Shaping a nanobody against a DUF4377 protein

The site on this DUF4377 domain-containing protein from Bacteroidota posed a mixed chemical problem. Its strands and loops set aliphatic and aromatic side chains among polar and acidic ones, so a binder had to cover greasy surface without leaving polar groups buried and unpaired. All structures and binding effects here were model predictions, and experiments might show otherwise.

Target sequence: MRNFILILTAITLASVTCNREGESCHRKITIINHSTNSIVQALNIKNAAGKCFLTGSILLPEEIYEYTNRSCFEDILSAGETFEFYLIDPNHYNTPGIFYDCDSIEIKNTILKHYLLTLDELKSINFTVNYP

Starting nanobody: EVQLVESGGGLVQTGGSLRLSCTASGSISIFYAMGWYRQVPGTQYELVAGIANNGRTIYEDSVKGRFTISRDNAKNTLYLQMNSLKPEDTGMYYCAGFRYRGPGISWGQGTQVTVSS

The two are predicted to dock like this:
């Protein structure tokens, strides 16, 4: 069983086994910042020992960020796994692009929302996360 | 749109060194972070080393002190210097770039590293 929460399996091998983007194969999750404030989208990255790091970028009001994968999310989340990411307050994310320990007090106090989305939840929102 | 191509892998004996390169087809300034991942066949991908836009780095504990990640913005290239190689470092090594805007993550095709006893 692969750990899909922490590892993006976006190997660029040519795959002709998945349908084009659509009903049975989605390769994109869209994040839209509808708030009036800037936010930071962040993926958690774990090393082999499971230690978590966050790195991300700023999304301005009404800005869109797209998480893409070479494999269909239907395939990688099929056993009840979740797609995980964070939205973080940029005022406490001192340096964009830096790797932060996920367990640090600075990060814990800055998390606006932590998403753990199953395939069914993603389908129910049409693979589009609207913040707030 | 930006393609990443790894090179520099190969067969090397225990204690040896290799330098991996990851060359982008465009400016790497579009990435807020870049990293090297590896996969041992039949296992999950693991982050080996990462470098943020401000130059800060992270390393997996097993490679700290032996591996050094760096980037050359003028050449649009990410490097991994691997010293004191061990058989457990064997695997397929992938370059990844994490974009500020637009479609998520750019990945390379991988380069094989094999460390013999």
């Amino acid at each position: 069983m692969r750990n899909f929460i922490l590892i993006l399996t976006a190997i660029t091998l040519a795959s002709v086994t998945c349908n084009r983007e659509g009903e049975s194969c989605h390769r994109k999750i869209t994040i839209i910042n509808h708030s009036t404030n800037s936010i930071v989208q962040a993926l958690n990255i774990k090393n082999a020992a499971g230690k978590c790091f966050l790195t991300g970028s700023i999304l301005l009001p009404e800005e869109i960020y797209e998480y893409t994968n070479r494999s269909c999310f239907e395939d990688i989340l099929s056993a009840g796994e979740t797609f995980e990411f964070y939205l973080i307050d940029p005022n406490h994310y001192n340096t964009p692009g830096i790797f932060y320990d996920c367990d640090s007090i600075e990060i814990k106090n800055t998390i606006l929302k932590h998403y753990l989305l199953t395939l069914d939840e993603l389908k129910s929102i049409n693979f589009t996360v609207n913040y707030p | 749109e930006v393609q990443l191509v790894e090179s520099g892998g190969g067969l090397v004996q225990t204690g040896g060194s290799l330098r991996l390169s990851c060359t982008a087809s465009g400016s790497i300034s579009i990435f807020y972070a870049m990293g090297w991942y590896r996969q041992v066949p039949g296992t999950q991908y693991e982050l080996v080393a990462g470098i943020a836009n401000n130059g800060r780095t992270i390393y997996e504990d097993s490679v700290k002190g032996r591996f050094t990640i760096s980037r050359d913005n003028a050449k649009n290239t990410l490097y991994l210097q691997m010293n004191s190689l061990k058989p457990e470092d064997t695997g397929m090594y992938y370059c990844a770039g994490f974009r500020y805007r637009g479609p998520g993550i750019s990945w390379g095709q991988g380069t094989q590293v094999t460390v013999s006893s």

Residues are numbered sequentially along each chain, not by an antibody scheme. Every edit was made in the binder, on the best design so far, called the template.

1. The R56->N variant, in CDR2, was indistinguishable from the template in predicted binding. Arginine had only grazed target I98 and F99, and asparagine grazed F99 alone. The pose shifted and binder F98 lost target I45, but the arginine itself appeared dispensable.

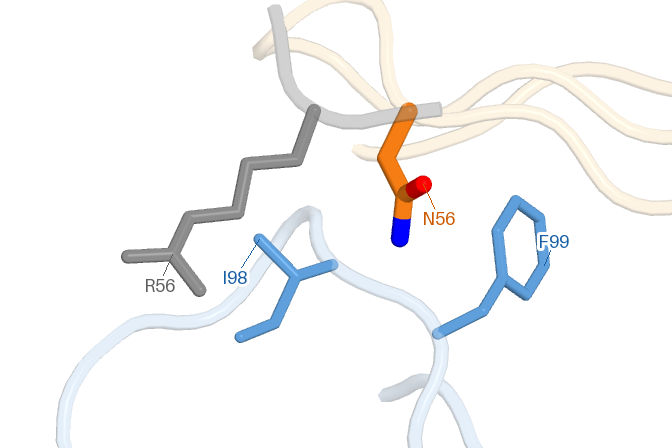
R56->N near target I98 and F99, with the old side chain gray, the new one orange and target residues blue. Throughout, dashed lines are the polar contacts of just the one model drawn; only those that persist from model to model count as bonds in the text.

2. The sequence containing Y100->F, in CDR3, was predicted to bind about as tightly. Tyrosine's backbone hydrogen bond to target S57 gave way to glancing contact with S57 and Y65, and binder F98 again lost target I45. In this pose the hydroxyl seemed to contribute little.

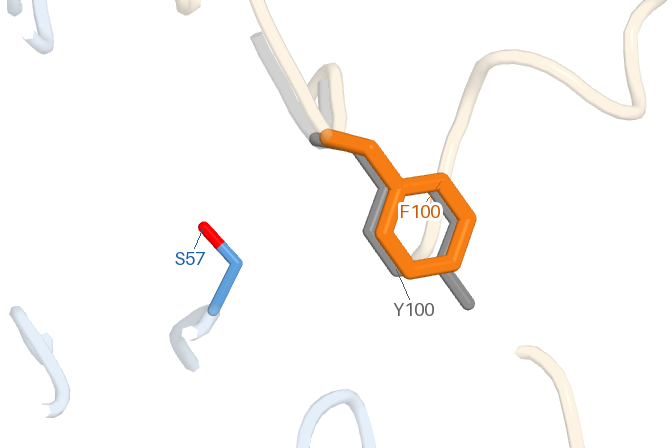
Y100->F beside target S57.

3. With Y32->L in CDR1, predicted affinity fell. Tyrosine had hydrogen-bonded to target Q41 and lain against T55, G56, S57 and G97. The variant could not be placed reliably, perhaps because leucine offered this fairly polar patch no hydrogen-bonding group.

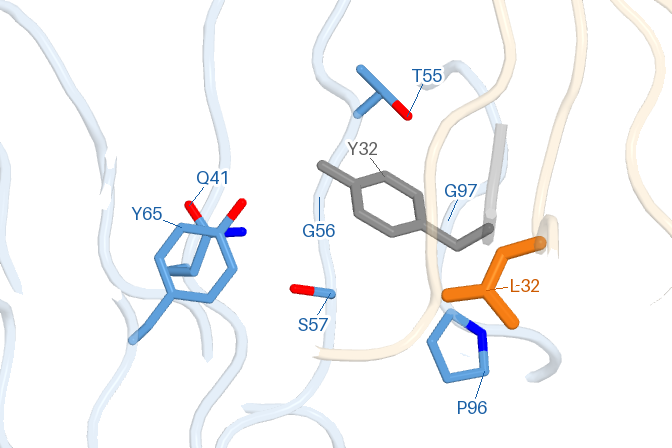
Y32->L with target Q41, T55 to S57, Y65, P96 and G97.

4. The CDR2 edit I58->L stabilized the modelled complex and was carried forward. Both isomers rested against target F53 and F99, an aromatic patch suited to an aliphatic side chain. The unchanged contacts did not explain the gain.

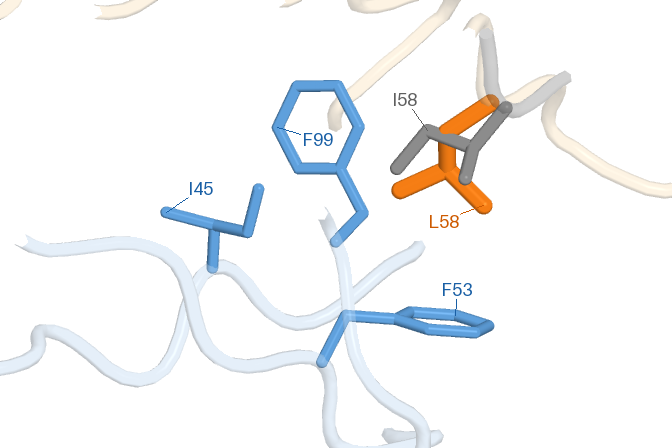
I58->L among target I45, F53 and F99.

5. For A52->M and R56->V in CDR2, with G104->R in CDR3, the model expected binding to fall steeply. Alanine had sat against target F99, R56 had been peripheral, and glycine's backbone had hydrogen-bonded to target E66 and T68. No dependable pose emerged. Crowding at 52 or 104 was plausible, but no edit could be singled out.

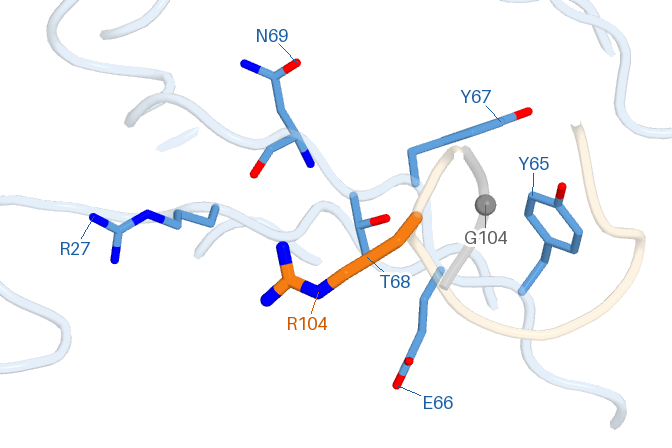
G104->R, superimposed on the earlier pose, near target R27 and Y65 to N69.

6. The F98->H variant, in CDR3, was superior in predicted binding and became the template. Phenylalanine had pressed against target L43 and I45, whereas histidine only brushed those and T55. Binder E46 gained contact with target N47. A smaller, more polar ring may have let the surfaces settle better, despite making less contact itself.

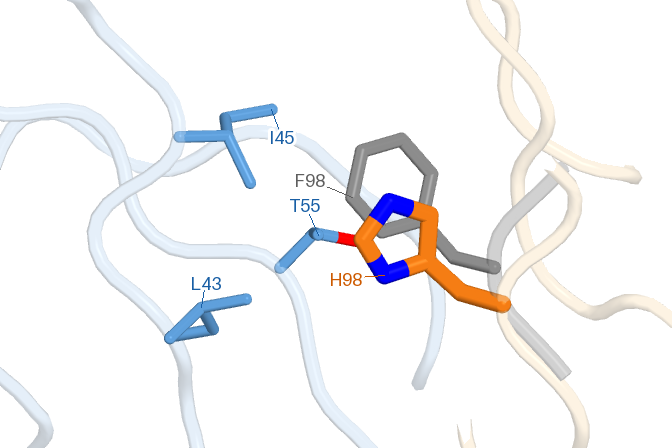
F98->H beside target L43, I45 and T55.

7. The sequence containing Y32->D, A52->S and P103->R, one edit in each CDR, was predicted to bind more tightly, and all three were kept. The pose shifted. Aspartate gave up tyrosine's contacts and merely skimmed target P96 and G97. Where alanine had touched target G97 and F99, serine hydrogen-bonded to the G97 backbone and met I98. Proline had hardly reached the target, but arginine formed a salt bridge with its E63 and, having a free amide NH, could pair backbones with E66.

   Binder Y37 also reached target I45 and binder Y45 bonded to the target R70 backbone, while binder R99 and G104 lost bonds to target Y65 and binder R101 left E63. The new polar pairings plausibly offset the losses, though the credit belonged to the set.

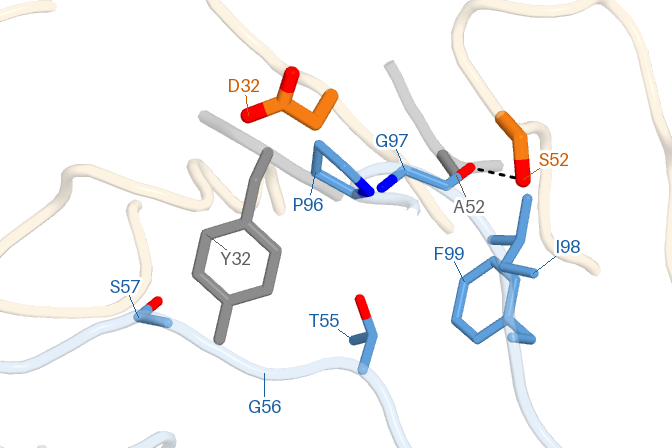
Y32->D and A52->S with target T55 to S57 and P96 to F99.

8. With I51->Y in CDR2, predicted affinity held, and the template stayed. Either residue made only marginal contact with target F99, so the added ring apparently found nothing to engage.

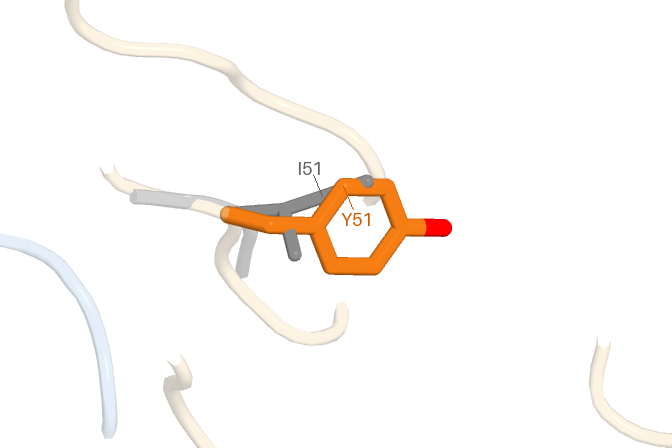
I51->Y, with no target residue close enough to be drawn.

9. Together, N54->T in CDR2 and H98->R and Y100->R in CDR3 severely destabilized the modelled complex. N54 had grazed target I98, and H98 had leaned on T55. Y100 by now nestled among target V40, S57, I58, Y93 and P96, hydrogen-bonding to the I58 and Y93 backbones. The variant had no trustworthy pose. Putting a charge into that largely hydrophobic niche was a likely cost, though not an isolated one.

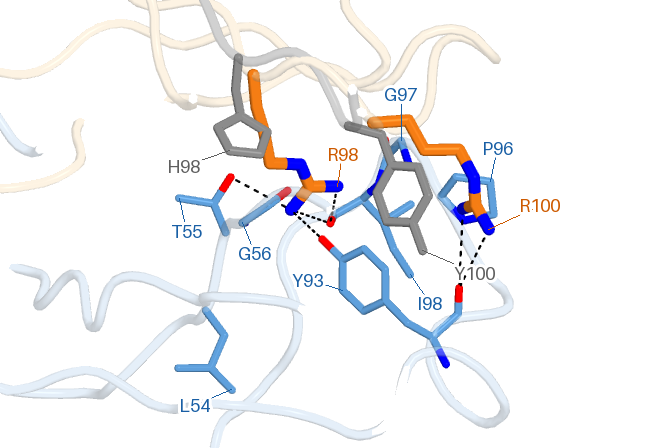
H98->R and Y100->R with target L54 to G56, Y93 and P96 to I98.

10. For A33->T in CDR1, the model expected binding to hold, so alanine stayed. Threonine retained alanine's contacts with target G97 and F99, reached I98 and hydrogen-bonded to T55, while binder H98 bonded to target Y65. The new bonds may only have repaid the cost of stripping water from polar groups.

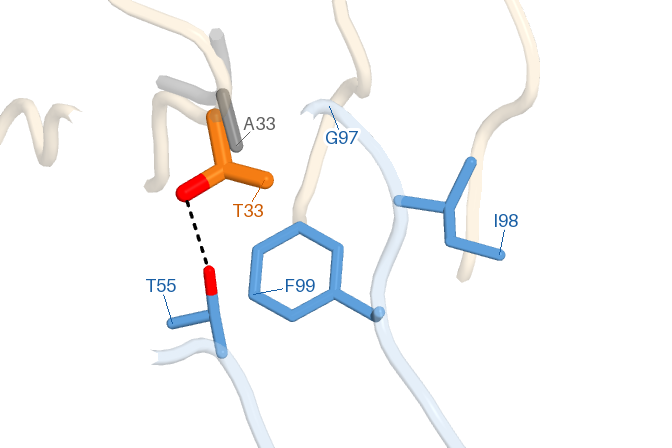
A33->T among target T55, G97, I98 and F99.

11. The Y100->H variant was far inferior to the template in predicted binding. Histidine preserved the backbone pairing with target I58 and contact with P96, but lost the rest of tyrosine's niche, including the bond to Y93. Binder S52 and R103 also lost their bonds to the target G97 and E66 backbones. Given phenylalanine's earlier tolerance, a larger, more hydrophobic ring probably mattered, although that comparison came from a different pose.

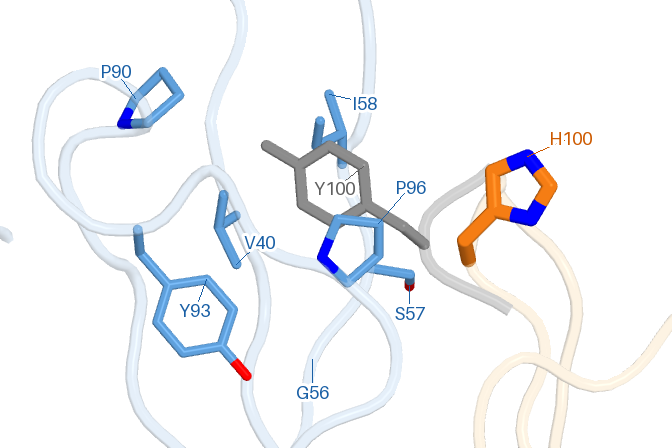
Y100->H with target V40, G56 to I58, P90, Y93 and P96.

12. The sequence containing I51->Y, R56->K and L58->V, all in CDR2, was predicted to bind more tightly and became the template. Position 51 still only skirted target F99, lysine lost arginine's faint touch on I98, and valine held F99 but released F53. Binder A33 gained target T55, and binder Q44 gained L77. I51->Y alone had been neutral, pointing to the other edits or the combination, but the local contacts offered no clear reason.

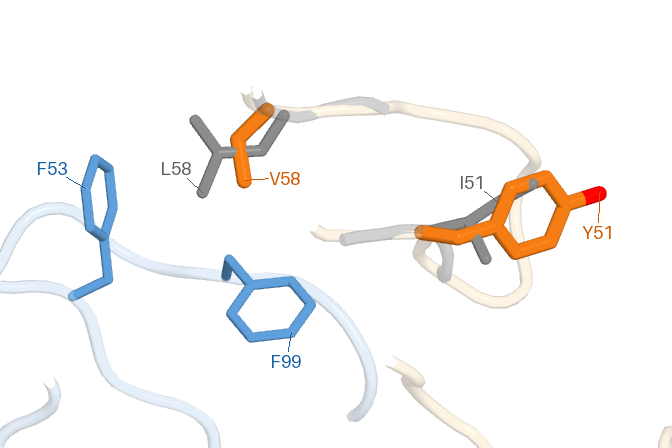
L58->V and I51->Y, shown with target F53 and F99.

13. With R101->P in CDR3, predicted affinity dropped sharply. Arginine had only brushed target I58 and L60, yet the variant could not be docked convincingly. Proline may have distorted the backbone beside binder Y100, disturbing that residue's fit.

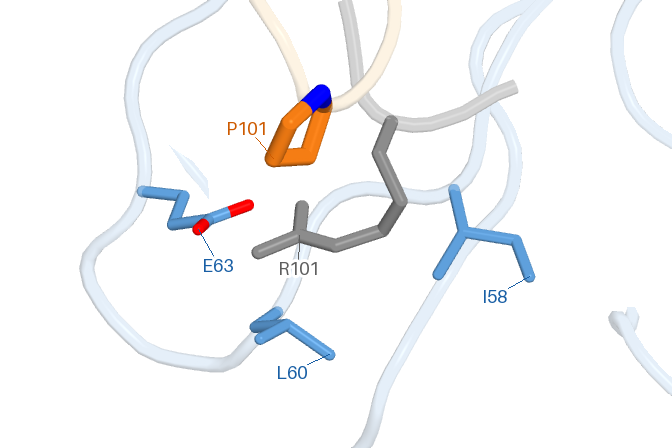
R101->P near target I58, L60 and E63.

14. Combining S52->E in CDR2 with G102->E and I105->V in CDR3 greatly destabilized the modelled complex, leaving its pose uncertain. Serine had bonded to the target G97 backbone and touched I98. Glycine had lain loosely near target S57 and Y65, and isoleucine near L43 and Y65 to Y67. The glutamates may have been too bulky, or repelled by nearby target acids, but the effects could not be separated.

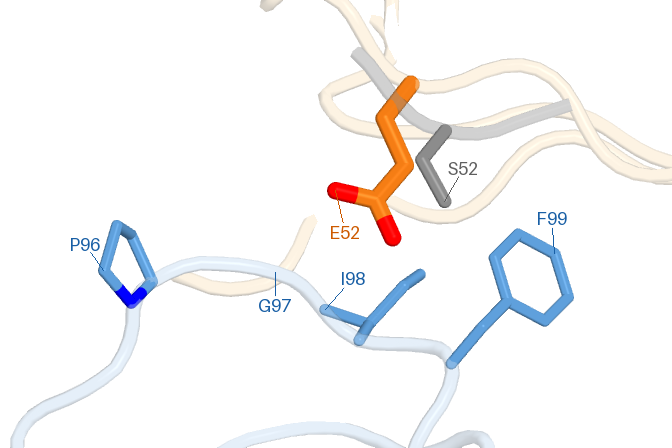
S52->E beside target P96 to F99.

15. For A33->I, the model expected binding to fall. Isoleucine met the same target residues as alanine, T55, G97 and F99, but binder L47 lost target F99 and binder S52 lost I98. A site that had accepted threonine seemed to be wedged open by the larger side chain.

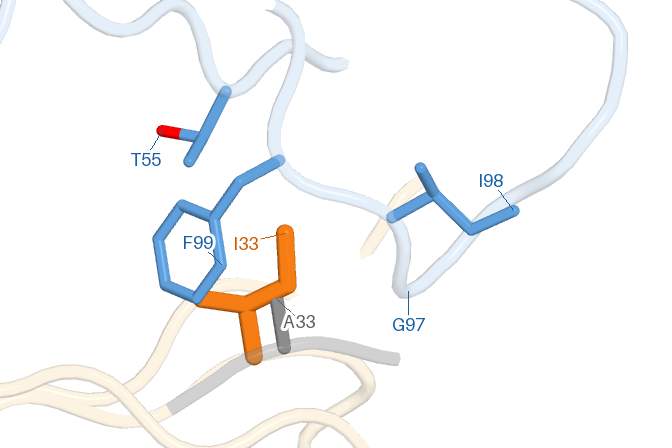
A33->I among target T55, G97, I98 and F99.

16. The S52->P variant was far inferior in predicted binding. Proline touched target F99 but gave up serine's bond to the G97 backbone and its contact with I98. Binder A33 lost target T55, and binder R103 lost its salt bridge to E63. Since alanine had been workable here, proline's backbone constraint probably added to the cost of the missing hydroxyl.

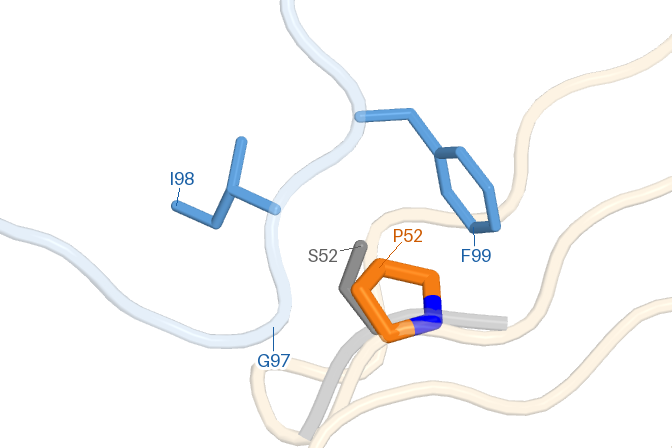
S52->P beside target G97, I98 and F99.

The best design was variant 12, carrying Y32->D, I51->Y, A52->S, R56->K, I58->V, F98->H and P103->R. It had a confidently modelled interface and far better predicted binding than the starting nanobody.

Final sequence: EVQLVESGGGLVQTGGSLRLSCTASGSISIFDAMGWYRQVPGTQYELVAGYSNNGKTVYEDSVKGRFTISRDNAKNTLYLQMNSLKPEDTGMYYCAGHRYRGRGISWGQGTQVTVSS

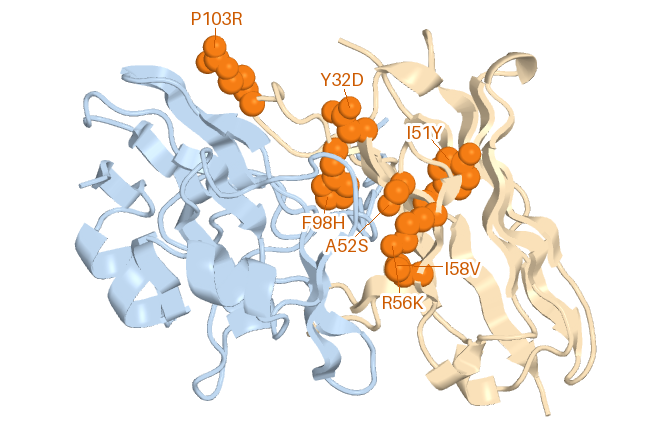
The whole final complex, with the target pale blue, the binder pale orange and side chains differing from the start as orange spheres.

For this target, the predictions favored a large aromatic at binder position 100, seated among target V40, I58, Y93 and P96. They favored small residues facing the target's G97 to F99 loop, with alanine or threonine at 33 and serine at 52, and an aliphatic residue at 58 against target F99. Histidine was preferred to phenylalanine at 98. Arginine at 103 complemented target E63, although it, S52 and D32 were only introduced together. The binder framework carried much of the remaining interface, with Y37 and L47 covering target I45, and Y45, Y94, G108 and Q109 meeting target R70. Binder positions 51 and 56 appeared permissive.

The predictions disfavored proline at 52 or 101, isoleucine at 33, histidine at 100 and, in the starting pose, leucine at 32. Long side chains at 52, arginine at 98, 100 or 104, and glutamate at 102 were suspect, but appeared only in combinations.